Side-chain swaps in a minibinder against PYRAB01940

The binder covers a patch made mostly of loops on UPF0146 protein PYRAB01940 from Pyrococcus abyssi. This surface offers two neighbouring aromatic rings, several arginines, some aliphatic side chains and exposed backbone. The 69-residue minibinder meets it with two helices and the loop between them.

Target sequence: MIEVAEFIAREVKKGKVIEVGIGFYTRIAKRLKELGFDVLAIDINKDAVVNAKNSGLNAEVDDIFNPNISLYMGAKAIYSIRPTPEMMNYILKISKAVKVPAYIVPLTGDPVPQGMKLITYRGIPIYKWEP

Starting binder: MTEEERYQLDKRMLAAVQRPAVPLFRKARYQPLSEEEQREFDMLIAMEVELLLAIAEAEERARARRRRR

All structures and outcomes here come from computation, and no affinity has been measured. Each mutant is made from and compared with the template, meaning the best design so far.

1. Would Y30T+L53F hurt the binder's modelled grip on the target? Prediction: No, it would improve it slightly. In the binder's first helix, Thr30 keeps the hydrogen bond that Tyr30 makes through its backbone to target Asn45. In the second helix, Phe53 replaces leucine against target Arg122, where a flat ring may suit the arginine's broad face. Neither swap is tested alone, and both enter the template.

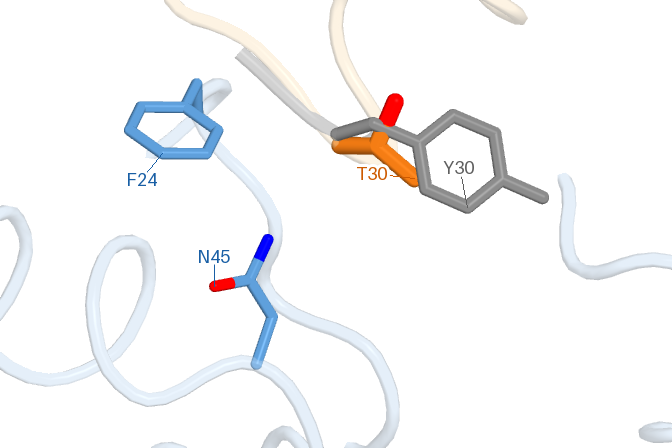
Y30T is shown near target Phe24 and Asn45, with the old side chain gray, the new one orange and target residues blue. The close-ups each come from a single predicted structure, whose polar contacts are dashed; the text follows the consensus of the predictions, so the two can differ.

2. Is A28I a swap I'd regret ordering, binding-wise? Prediction: No, computed binding improves. Binder Ala28, in the first helix, shares a backbone-to-backbone hydrogen bond with target Phe24. Isoleucine keeps that bond and also nestles against target Phe24 and Tyr25, probably burying ring surface that alanine is too short to reach. A28I is carried forward.

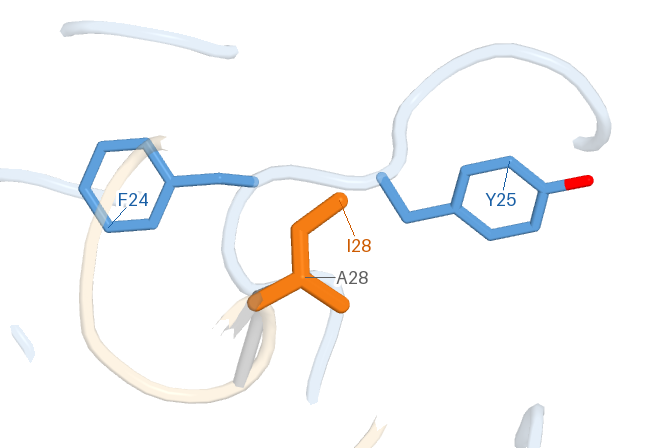
A28I is shown with target Phe24 and Tyr25.

3. True or false: T30Y would cost the binder some predicted binding. Prediction: False; binding is retained. Either residue bonds to target Asn45 through the binder's backbone, which likely makes the side chain unimportant. This reversal hints that the first mutant's gain comes from L53F. The template keeps Thr30.

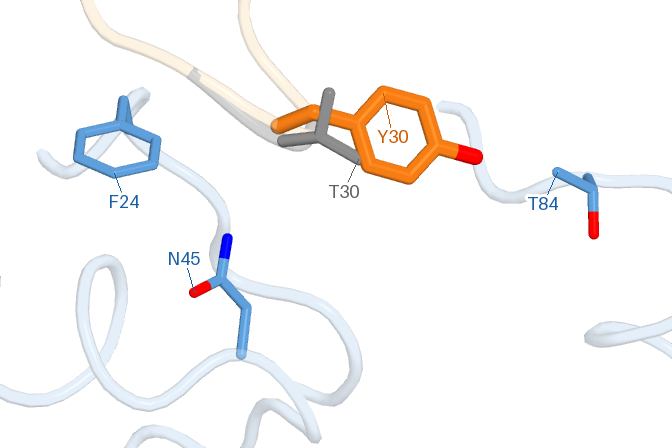
T30Y is shown with target Phe24, Asn45 and Thr84.

4. Would F25D+E48L loosen the binder's modelled hold? Prediction: Yes, severely. In the template, first-helix Phe25 rests on target Arg82 and Leu107, while second-helix Glu48 forms a salt bridge with that same arginine. The mutant cannot be placed reliably on the target. Removing both a nonpolar cover and a charge partner from Arg82 is a plausible cause, though their effects cannot be separated. Neither swap is kept.

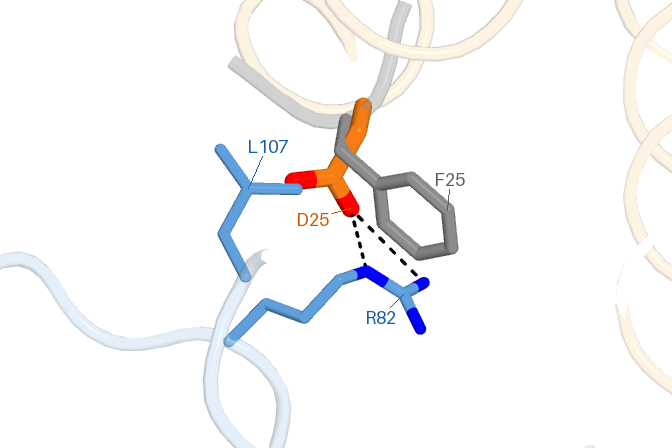
F25D is shown with target Arg82 and Leu107.

5. Would I regret ordering F41I+E48D? Prediction: Probably; expected binding gets far worse. The template's second helix sets Phe41 against target Tyr25 and Glu48 against target Arg82, but the mutant has no trustworthy bound arrangement. Aspartate keeps the charge yet is one carbon shorter, so it may fail to reach the arginine, and isoleucine may fit the tyrosine less well than a ring does. Both swaps are dropped.

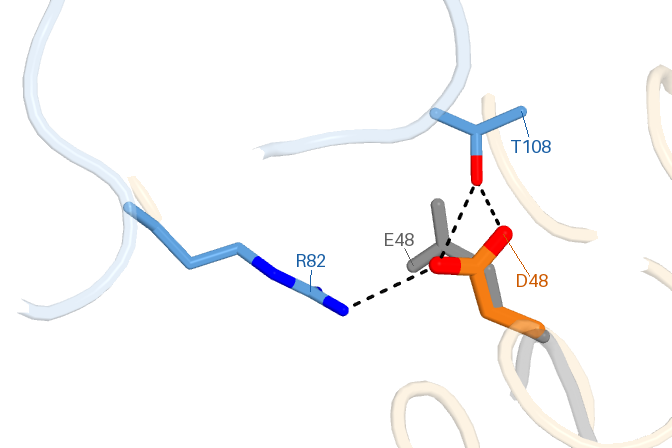
E48D is shown with target Arg82 and Thr108, with the old binder laid onto the new pose.

6. True or false: F25W+F53Y would sacrifice some predicted binding. Prediction: False; the binder gains a little. Binder Trp25 keeps phenylalanine's contacts with target Arg82 and Leu107, and its larger ring system also reaches target Tyr25 and Ile81. Binder Tyr53 lies against target Arg122 as Phe53 does. The added contacts are tryptophan's, but this pair alone cannot assign the credit. Both swaps join the template.

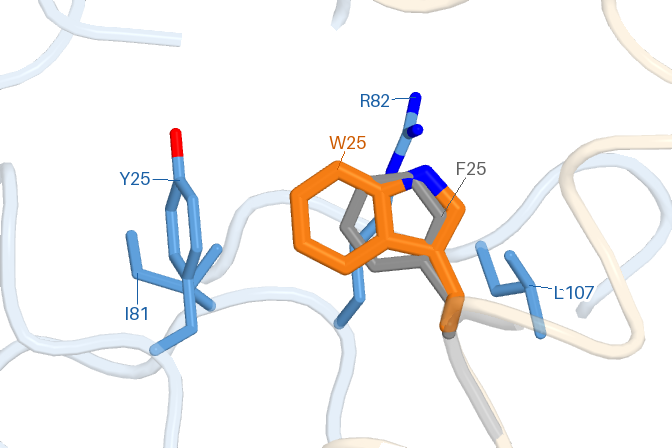
F25W is shown with target Tyr25, Ile81, Arg82 and Leu107.

7. Would W25F hurt the modelled grip? Prediction: Yes, it would weaken it slightly. Phenylalanine still meets target Arg82 and Leu107 but gives up target Tyr25 and Ile81, and binder Ile45 also loses touch with that tyrosine. Because binder Tyr53 stays in place, this reversal isolates a small benefit from tryptophan, plausibly its wider reach. The template keeps Trp25.

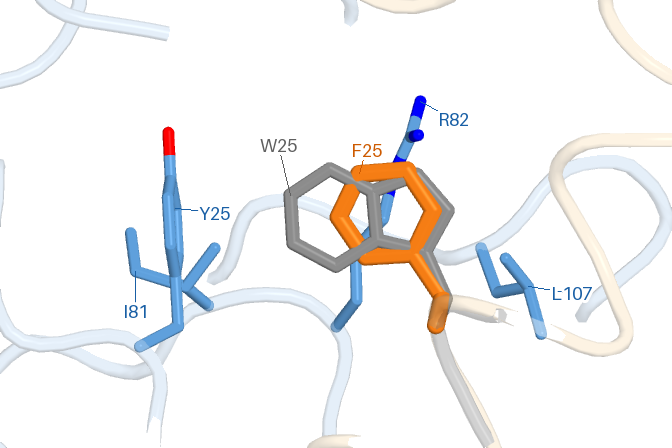
W25F is shown with target Tyr25, Ile81, Arg82 and Leu107.

8. Is V22A an order I'd come to regret? Prediction: Not really; computed binding is about the same. Val22, in the binder's first helix, leans on target Leu107, which alanine only grazes. Binder Arg26 picks up a contact with that leucine, perhaps compensating, while binder Arg29 loses a hydrogen bond to the backbone of target Pro83. The template is unchanged.

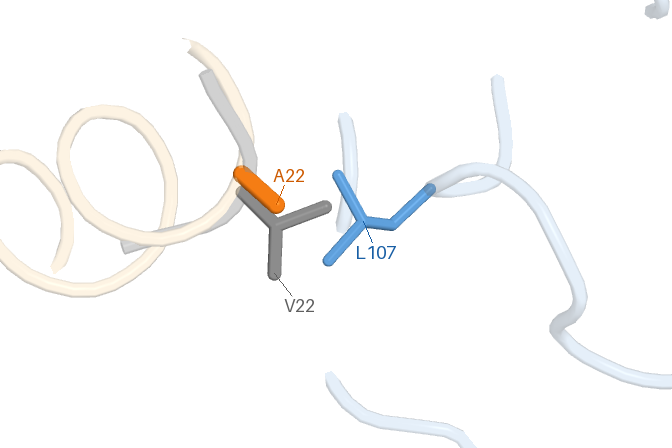
V22A is shown with target Leu107.

9. True or false: Q31E+L52Y would lower predicted binding. Prediction: False; it stays about level. Binder loop position 31 hardly reaches target Phe24 with either residue. In the second helix, Tyr52 keeps leucine's contacts with target Gly123 and Ile124, adds target Pro125 and hydrogen-bonds to target Arg82. Binder Tyr53 also gains a backbone-to-backbone bond with target Arg122. The contacts do not explain the lack of improvement, and neither swap is adopted.

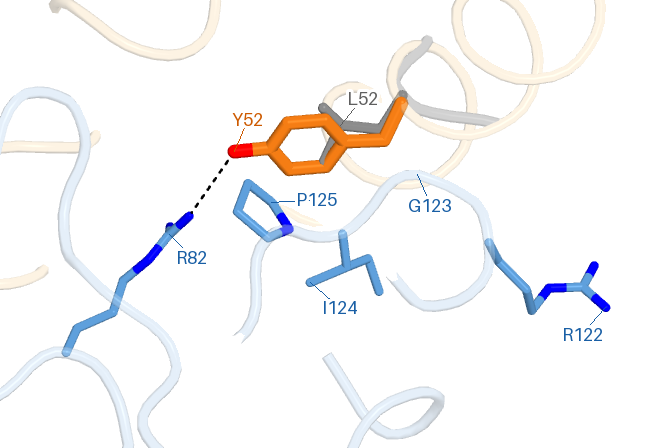
L52Y is shown with target Arg82, Arg122, Gly123, Ile124 and Pro125.

10. Would F41G+D42Y weaken the binder's modelled hold? Prediction: Yes, it would. Glycine removes binder Phe41's contact with target Tyr25 and may make the second helix less stable. Next door, Tyr42 rests against target Arg27 but cannot replace Asp42's salt bridge to it. Binder Trp25 also loses target Ile81, and binder Arg29 shifts its hydrogen bonds from the backbone of target Arg82 and Pro83 to that of Gly21 and Ile81. Either swap could be responsible, and both are discarded.

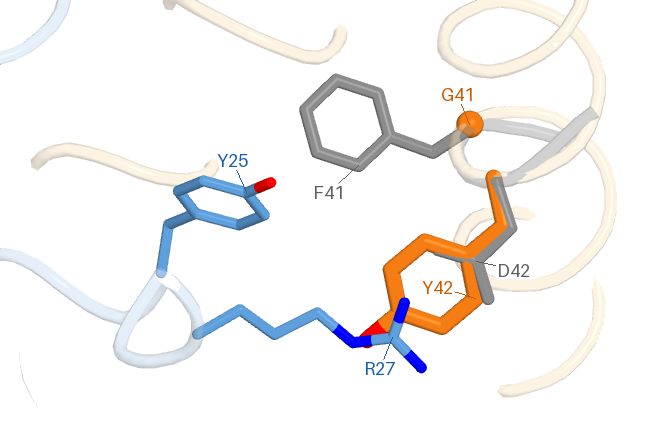
F41G+D42Y is shown with target Tyr25 and Arg27.

11. Would I regret ordering T30Y on the present template? Prediction: Not really; expected binding hardly moves. With Trp25 and Tyr53 now in the binder, position 30 still reaches target Asn45 through its backbone, whichever side chain it carries. Thr30 stays.

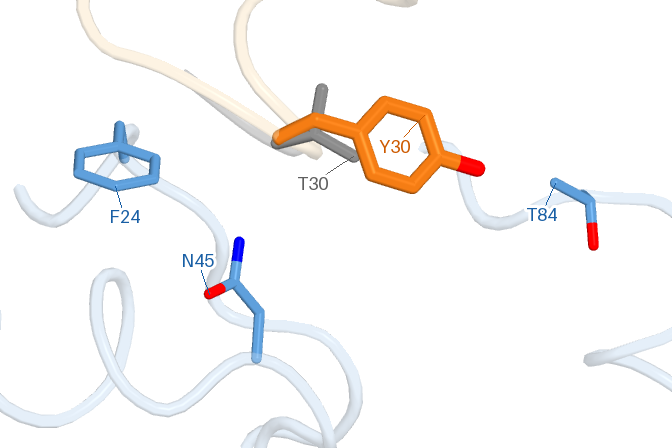
T30Y is shown beside target Phe24, Asn45 and Thr84.

12. True or false: V22W would cost some predicted binding. Prediction: False; binding is preserved. Despite its size, tryptophan only brushes target Leu107 and Thr108, whereas valine sits against the leucine. Binder Tyr53 gains a backbone bond with target Arg122, and binder Arg29 loses its bond to target Pro83. Extra bulk at position 22 seems to find little to fill, and the template keeps valine.

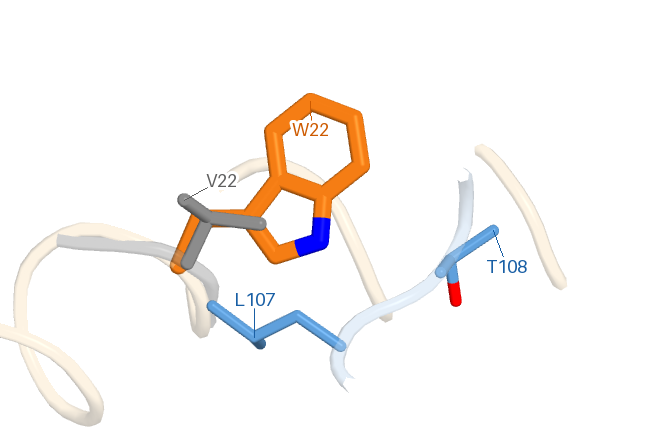
V22W is shown with target Leu107 and Thr108.

13. Would W25Q hurt the modelled grip? Prediction: No, binding should hold steady. Glutamine stays against target Arg82 and Leu107 and adds a hydrogen bond to the arginine. It gives up target Tyr25 and Ile81, while binder Ile45 loses target Tyr25 and binder Arg29 loses target Pro83. The new bond may offset the lost packing, which would explain why glutamine matches tryptophan when phenylalanine falls just short. Trp25 remains in the template.

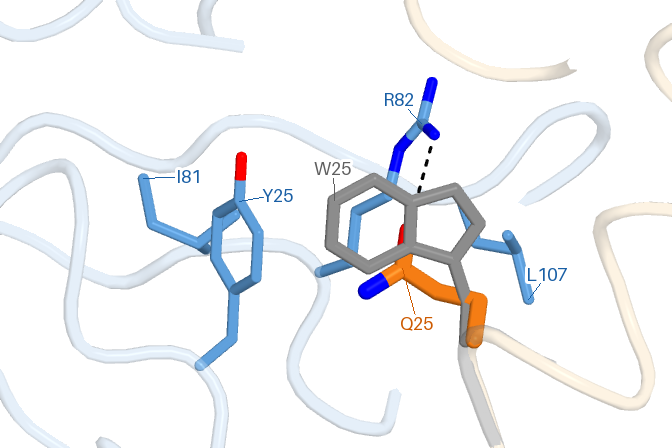
W25Q is shown with target Tyr25, Ile81, Arg82 and Leu107.

14. Is T30Y+Q31E something I'd regret ordering? Prediction: Not really; computed binding is essentially unchanged. Binder position 30 keeps its backbone bond to target Asn45, and Glu31, like Gln31, only skims target Phe24. Neither side chain appears to do much at the interface, and the template stands.

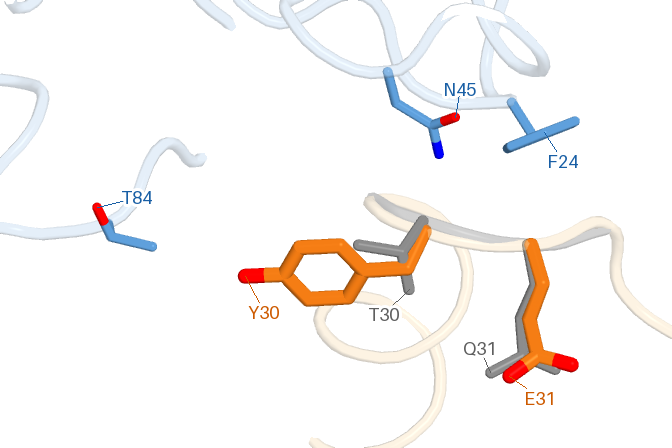
T30Y+Q31E is shown with target Phe24, Asn45 and Thr84.

15. True or false: R29D+V49M would give up some predicted binding. Prediction: True, binding weakens. Binder Arg29, in the first helix, hydrogen-bonds to the backbone of target Arg82 and Pro83 and lies against Thr84. Aspartate, short and unable to donate such bonds, merely grazes target Gly23 and Phe24, and binder Thr30's bond to target Asn45 disappears too. In the second helix, Met49 keeps valine's contacts with target Met1 and Glu3 and adds Ile124, while binder Trp25 gains target Met1. Losing the arginine seems the likelier cause, though it is not tested alone. Neither swap is kept.

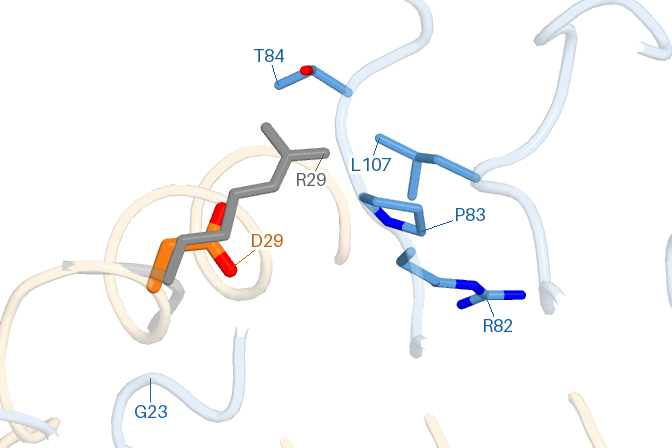
R29D is shown with target Gly23, Arg82, Pro83, Thr84 and Leu107.

16. Would W25K loosen the modelled hold? Prediction: Yes, drastically. Binder Trp25 spans target Tyr25, Ile81, Arg82 and Leu107, but with lysine no dependable complex emerges. Since glutamine is tolerated, losing the ring is unlikely to be the whole reason. A positive charge beside target Arg82, among largely nonpolar neighbours, is the more plausible problem. The template keeps tryptophan.

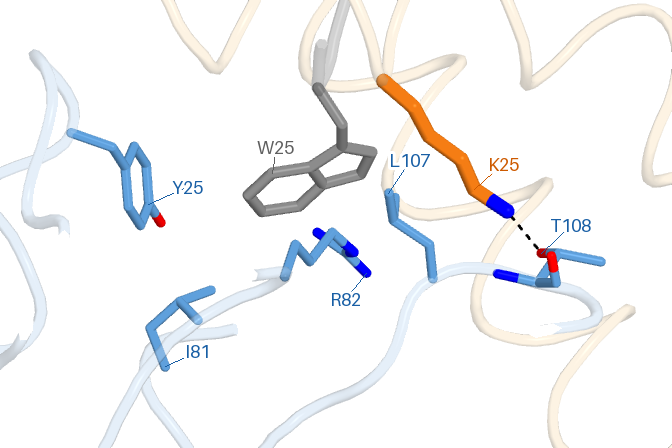
W25K is shown with target Tyr25, Ile81, Arg82, Leu107 and Thr108.

17. Would I regret ordering V22L+Q31L? Prediction: Not really; expected binding is much the same. Binder Leu22 takes over valine's nonpolar contact with target Leu107, and binder Leu31 makes as little of target Phe24 as glutamine does. Binder Arg29 again loses its bond to target Pro83 without evident cost. Neither swap is carried forward.

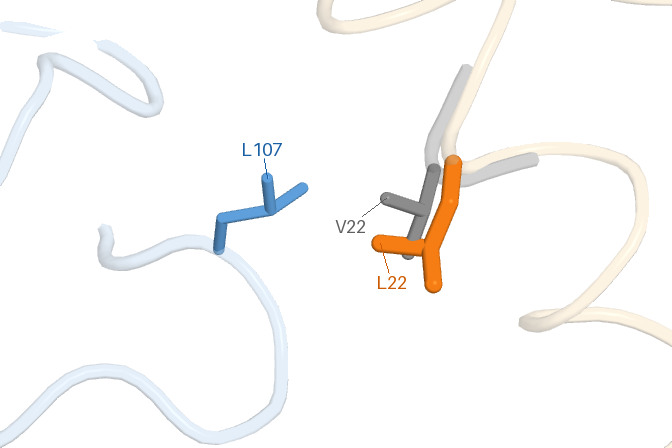
V22L is shown with target Leu107.

The best design overall is mutant 6, which carries F25W+A28I+Y30T+L53Y relative to the start. Its predicted binding is far better than the starting binder's, and its interface is modelled with confidence.

Final binder: MTEEERYQLDKRMLAAVQRPAVPLWRKIRTQPLSEEEQREFDMLIAMEVELLYAIAEAEERARARRRRR

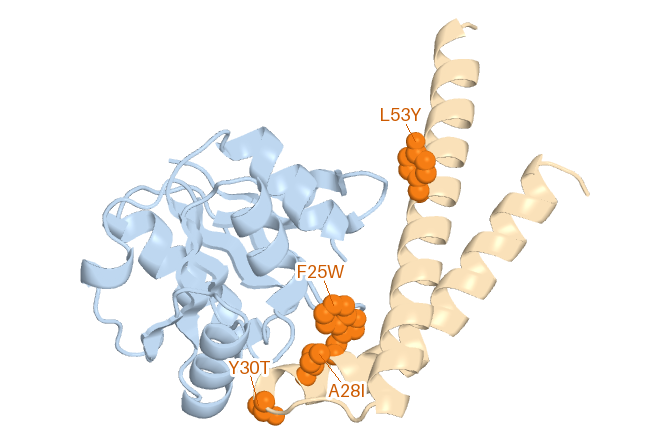
The whole final complex is shown with the target pale blue, the binder pale orange and the side chains that differ from the start as orange spheres.

The predictions favor a binder that covers the target's aromatic pair, Phe24 and Tyr25, and surrounds its Arg82. Isoleucine at binder position 28, touching both rings, gives the clearest single gain. At binder position 25, tryptophan slightly outdoes phenylalanine, and neutral, hydrogen-bonding glutamine does about as well as tryptophan. An aromatic residue at binder position 53, against target Arg122, may add a little.

On the evidence of paired swaps only, the predictions also favor keeping binder Arg29 for its bonds to the target backbone, Phe41 against target Tyr25, and the binder's acids Asp42 and Glu48 opposite target Arg27 and Arg82. Binder positions 22, 30 and 31 tolerate every residue tried, and position 52 accepts tyrosine without gain. The changes to avoid are lysine at binder position 25 and, less certainly, aspartate at 25 or 29, loss of the ring at 41 or the charge at 42, and a shorter or nonpolar side chain at 48.